User: A methionine sits among the acidic residues of a mostly helical site on RecX, a regulatory protein from Thiocystis. What would a nanobody need to bind there?

The target is: MARKLAARGFVEEDIHAVLDHLVAEGFVDEARLAEHYVAERMGKGFGPLRIRGELREKGLEDDLIERSLEPLRDEWPACLADTCDRRFGAEPPVDRAEYGRRARFLEQRGFPTDSIRRVLRWPD

The starting nanobody is: DVQLQASGGGSVQAGGSLRLSCVASQNISTFLSVGWYRQVPGSQRERVALIRNRRILYAGSVEGRFTISRDNAKNSIYLQMNNLKPEDSAVYYCRALFGLLYWGQGTQVTVSS

Reply: The structures and binding effects here are computed from a model's assessment of the interface, not measured. Numbering is sequential along each chain and follows no antibody scheme. Each candidate is compared with the reference, the best design so far.

User: What does L97F do in CDR3?

Reply: Predicted binding is reduced. The binder's Leu97 rests against target Leu72, and with phenylalanine there is no reliable pose. The ring may be too bulky, and the starting design remains the reference.

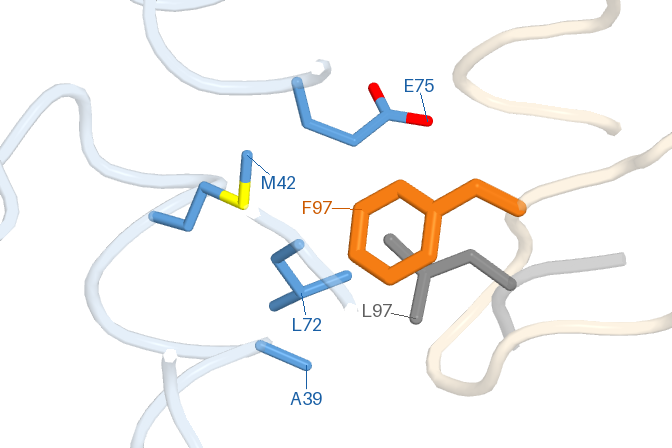
L97F is shown with the old side chain gray, the new one orange, and target Ala39, Met42, Leu72 and Glu75 blue. The close-ups each come from a single predicted structure, whose polar contacts are dashed; a bond that most other predictions lack is treated as absent in the text.

User: And L101M?

Reply: The predicted effect is strongly negative. The binder's Leu101 covers target Pro71 and Leu72, while the methionine candidate cannot be placed with confidence. A branched side chain may fit this patch better than a flexible one.

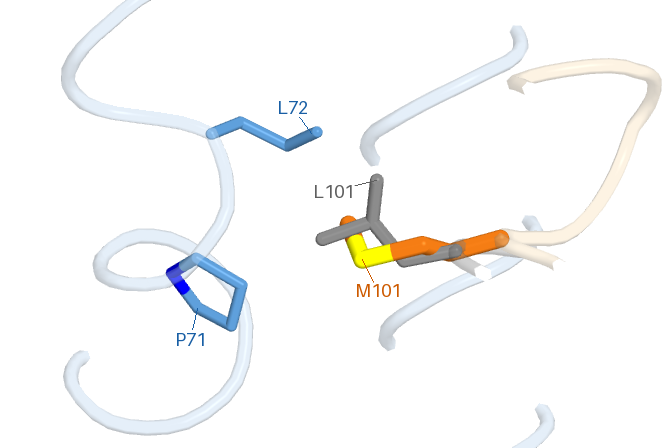
L101M is shown beside target Pro71 and Leu72.

User: What about S33R with R55N?

Reply: Predicted binding is greatly reduced. In CDR1, Ser33 hydrogen-bonds to target Glu75, and in CDR2, Arg55 forms salt bridges with target Asp82 and Asp85. The candidate has no dependable pose, and neither change can be blamed alone.

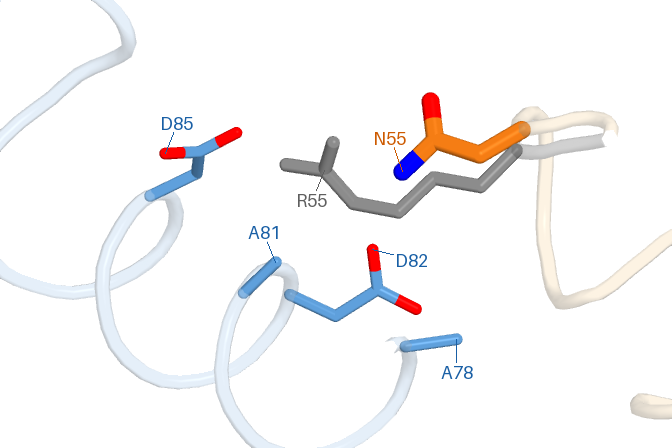
R55N is overlaid on the reference pose near target Ala78, Ala81, Asp82 and Asp85.

User: How does S33V with N53L fare?

Reply: This pair has a large negative predicted effect. It removes the binder groups that hydrogen-bond to target Glu75 and Asp82. Greasy side chains may suit those acids poorly, but the pose is uncertain and the changes are not separated.

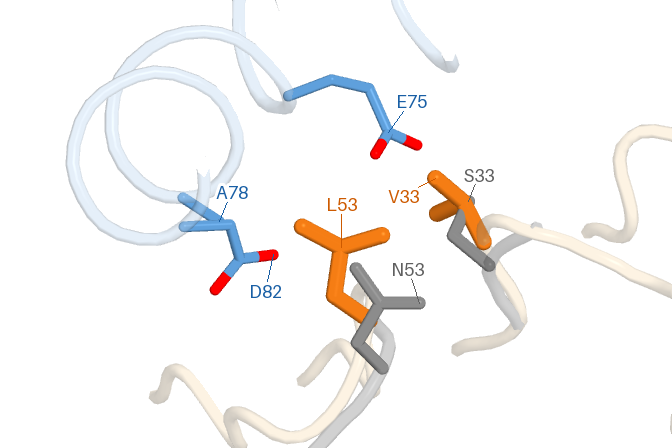
N53L and S33V are overlaid on the reference pose near target Glu75, Ala78 and Asp82.

User: And S33H alone?

Reply: Predicted binding is sharply reduced. Serine's hydrogen bond to target Glu75 gives way to an unresolved pose. Histidine can also form hydrogen bonds, so the position probably needs something small.

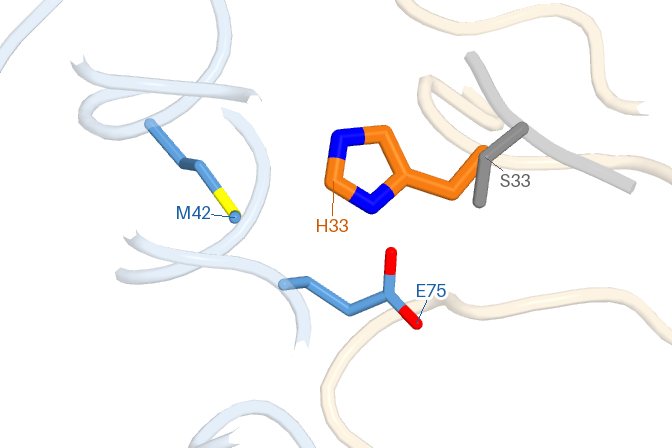
S33H is shown with target Met42 and Glu75.

User: What happens with G99R in CDR3?

Reply: Predicted binding is improved, and this candidate becomes the reference. Glycine only grazes target Glu35, His36 and Ala39, whereas arginine lies against His36. That added surface plausibly outweighs the lost packing between binder Tyr37 and target Asp74.

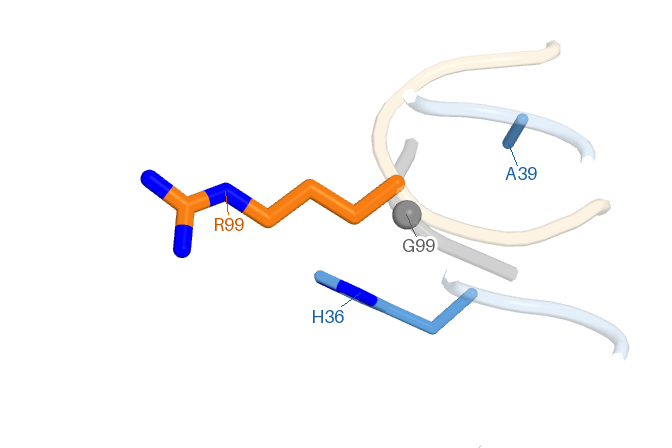
G99R is shown with target His36 and Ala39.

User: What about R99M?

Reply: The predicted effect is negative, so Arg99 stays. Methionine also lies against target His36 and makes a backbone hydrogen bond to it, so these contacts do not explain the loss.

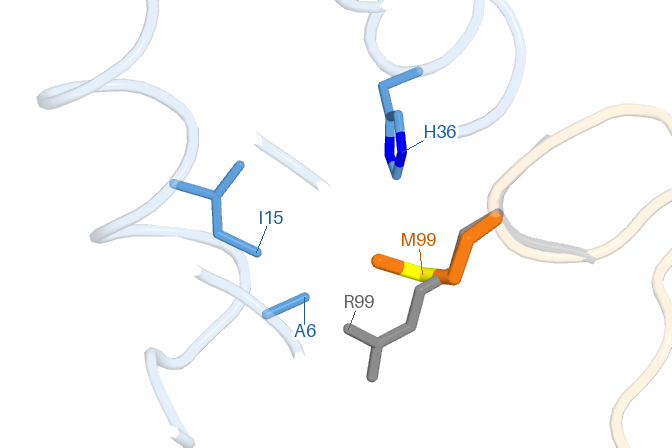
R99M is shown with target Ala6, Ile15 and His36, with the old binder overlaid on the new pose.

User: What does R52F do in CDR2?

Reply: Predicted binding is greatly improved, and Phe52 joins Arg99 in the reference. The binder's Arg52 has a salt bridge to target Asp82 and a hydrogen bond to the Met42 backbone, but sits near the target's positive Arg86. Phenylalanine nestles among target Met42, Glu75, Ala78, Cys79 and Asp82. Filling this partly hydrophobic pocket and relieving repulsion probably outweigh the lost polar bonds.

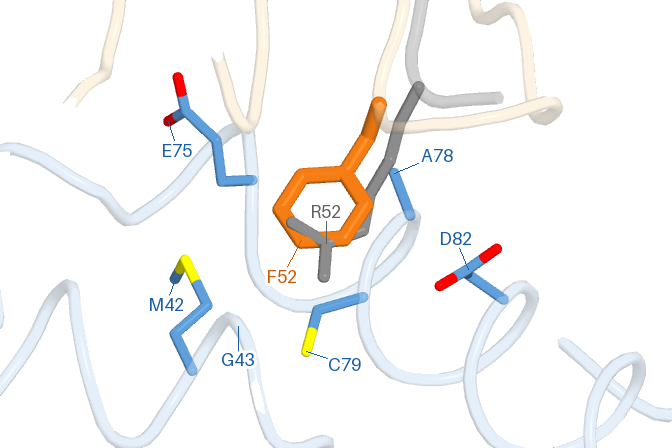
R52F is shown among target Met42, Gly43, Glu75, Ala78, Cys79 and Asp82.

User: And N53R next door?

Reply: Predicted binding is essentially unchanged, so Asn53 stays. Asparagine hydrogen-bonds to target Asp82, while arginine forms a salt bridge there and bonds to the Gly43 backbone. It also approaches target Arg86, which may cancel the gain.

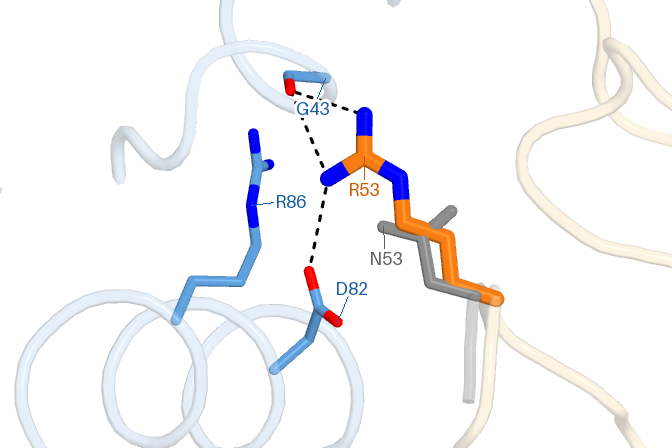
N53R is shown with target Gly43, Asp82 and Arg86.

User: How about R95M in CDR3?

Reply: It reduces predicted binding. The binder's Arg95 hydrogen-bonds to the backbone of target Pro71 and pairs with Glu75, whereas methionine merely brushes Glu75. Those losses may contribute, although neighbouring contacts shift too.

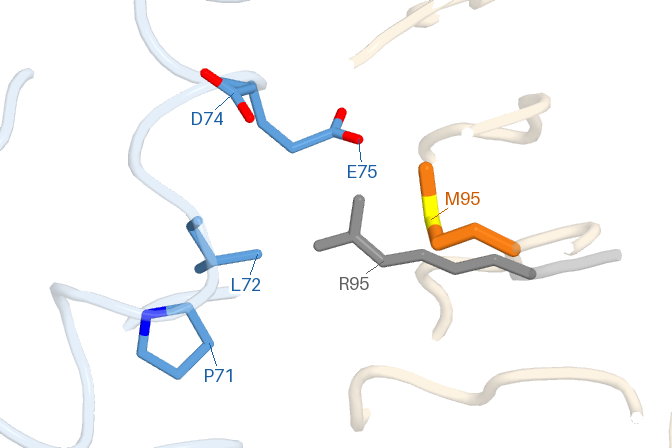
R95M is shown with target Pro71, Leu72, Asp74 and Glu75.

User: What does F98W do?

Reply: The predicted effect is about neutral, and Phe98 stays. Either ring scarcely reaches target Ala39, so the extra bulk seems to have little to engage.

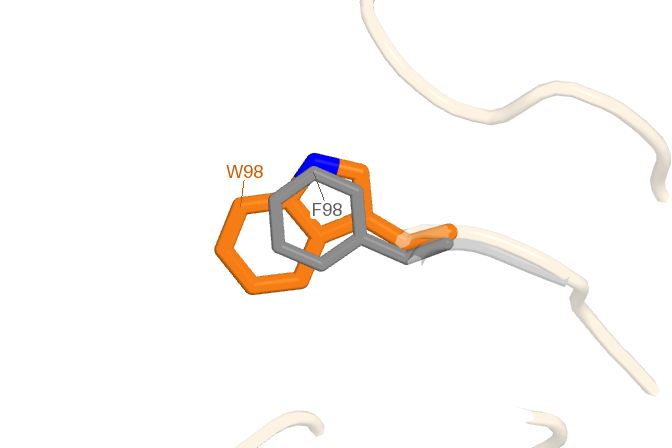
F98W is shown with no target residue close enough to draw.

User: And R95V?

Reply: Predicted binding is about the same, and the reference keeps Arg95. Valine gives up arginine's bonds to target Pro71 and Glu75 and makes no lasting contact, so those bonds appear dispensable. Binder Tyr37 switches its hydrogen bond from target Asp74 to Glu75, but it does so with Met95 too. A new bond from binder Arg47 to the target's Asp74 backbone might compensate, though the contacts do not settle why valine fares better than methionine.

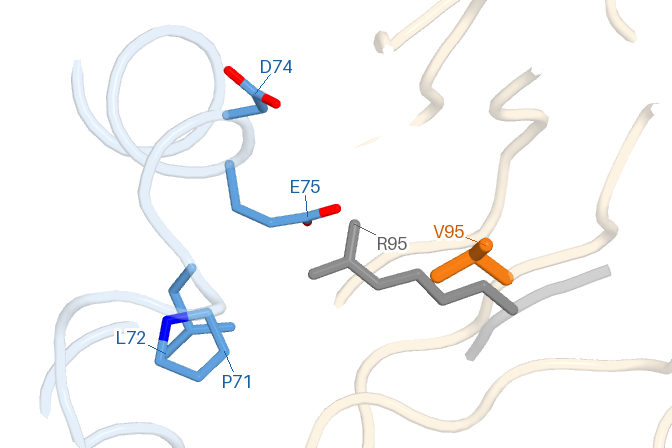
R95V is shown with target Pro71, Leu72, Asp74 and Glu75.

User: What about R99Q?

Reply: It leaves predicted binding roughly unchanged, and Arg99 stays. Glutamine keeps the packing against target His36 and adds a hydrogen bond. Since glycine and methionine do worse, a long polar side chain may matter more here than charge.

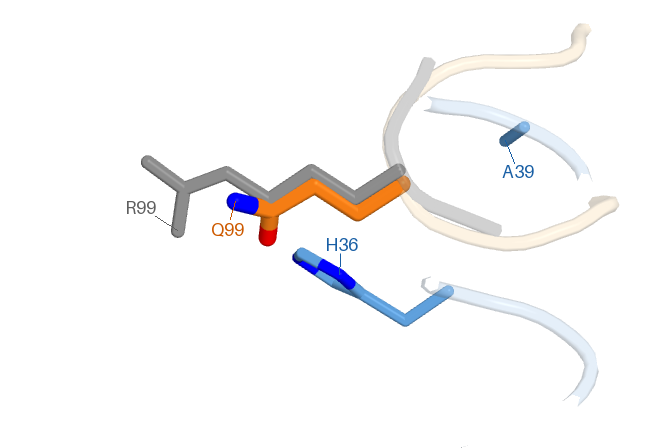
R99Q is shown with target His36 and Ala39.

User: How does R55L fare?

Reply: Its predicted effect is close to neutral, so it is not kept. Leucine loses arginine's salt bridge to target Asp85 but touches Ala78 as well as Ala81 and Asp82. Packing may make up for the missing charge.

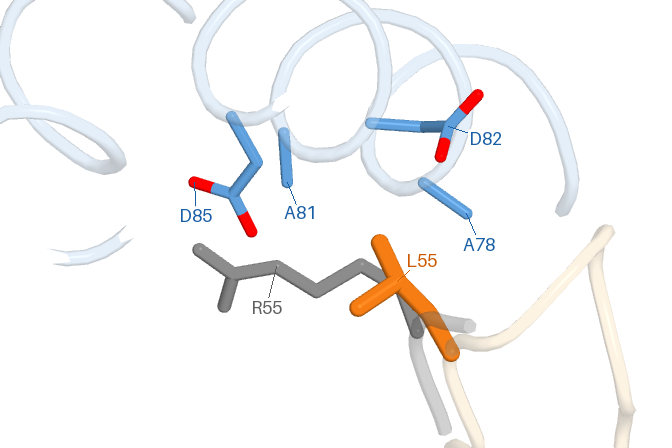
R55L is shown with target Ala78, Ala81, Asp82 and Asp85.

User: And R55Q with L100R?

Reply: The predicted effect is positive, and both changes enter the reference. Binder Gln55 trades the salt bridge with target Asp85 for a hydrogen bond and lies along Ala78, Ala81 and Asp82. Where binder Leu100 rests on target Glu35 and His36, Arg100 forms a salt bridge with Glu35, despite lying against the target's positive Arg32. Binder Leu101 also gains contact with target Pro71. Either change, or both, could supply the benefit.

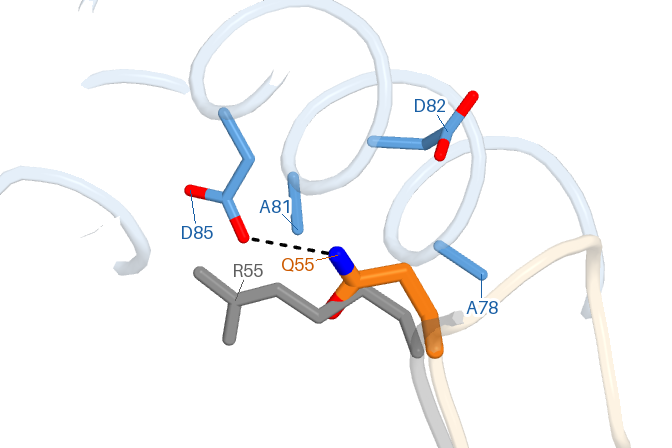
R55Q is shown with target Ala78, Ala81, Asp82 and Asp85.

User: What about R95I with L97G?

Reply: Predicted binding is greatly reduced, and the reference stands. The pair removes binder Arg95's polar bonds and Leu97's packing against target Leu72 and Glu75, and no trustworthy pose emerges. Valine's acceptability at 95 casts suspicion on L97G, but neither change is isolated.

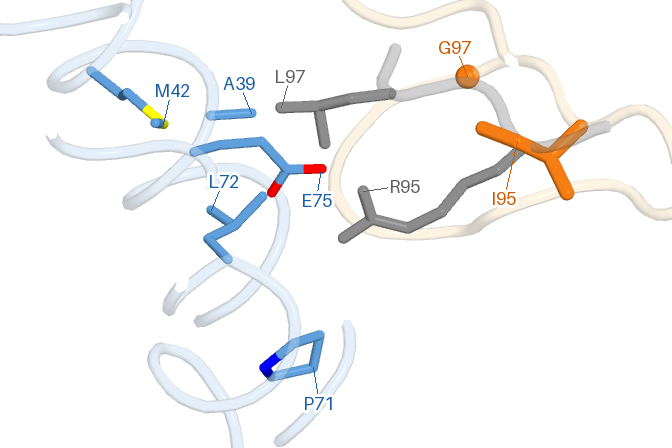
L97G and R95I are shown with target Ala39, Met42, Pro71, Leu72 and Glu75.

User: Which design is best overall?

Reply: The one carrying R52F, R55Q, G99R and L100R. Its predicted binding is greatly improved over the start, and its interface is modelled with confidence.

Its sequence is: DVQLQASGGGSVQAGGSLRLSCVASQNISTFLSVGWYRQVPGSQRERVALIFNRQILYAGSVEGRFTISRDNAKNSIYLQMNNLKPEDSAVYYCRALFRRLYWGQGTQVTVSS

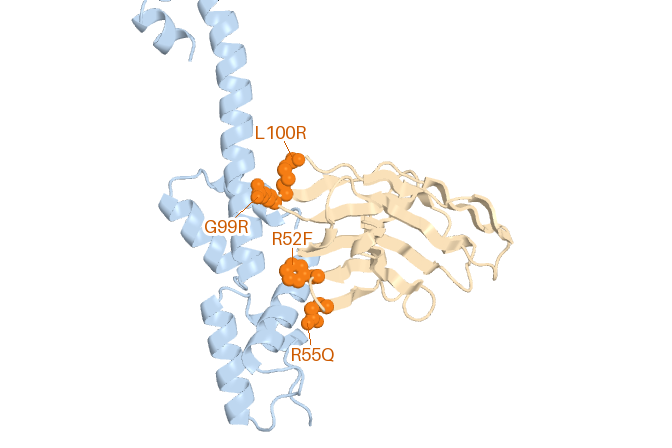
The final complex is shown with the target pale blue, the binder pale orange, and side chains that differ from the start as orange spheres.

User: So what does this target want from a binder?

Reply: The predictions favor an aromatic ring at binder position 52, set among target Met42, Ala78 and Cys79. They also favor a small hydrogen-bonding serine at 33 facing target Glu75, leucines at 97 and 101 over the target's Pro71 and Leu72 loop, and a long polar side chain at 99 against target His36. Binder Gln55 and Arg100 are favored as a pair, reaching target Asp85 and Glu35.

They argue against bulk at 33, phenylalanine at 97, and methionine at 95, 99 or 101. Although the site is acidic, they do not reward every salt bridge: arginine adds nothing clear at 53, can give way to valine at 95, and does far worse than phenylalanine at 52. Near target Arg86, close packing appears to serve better than positive charge.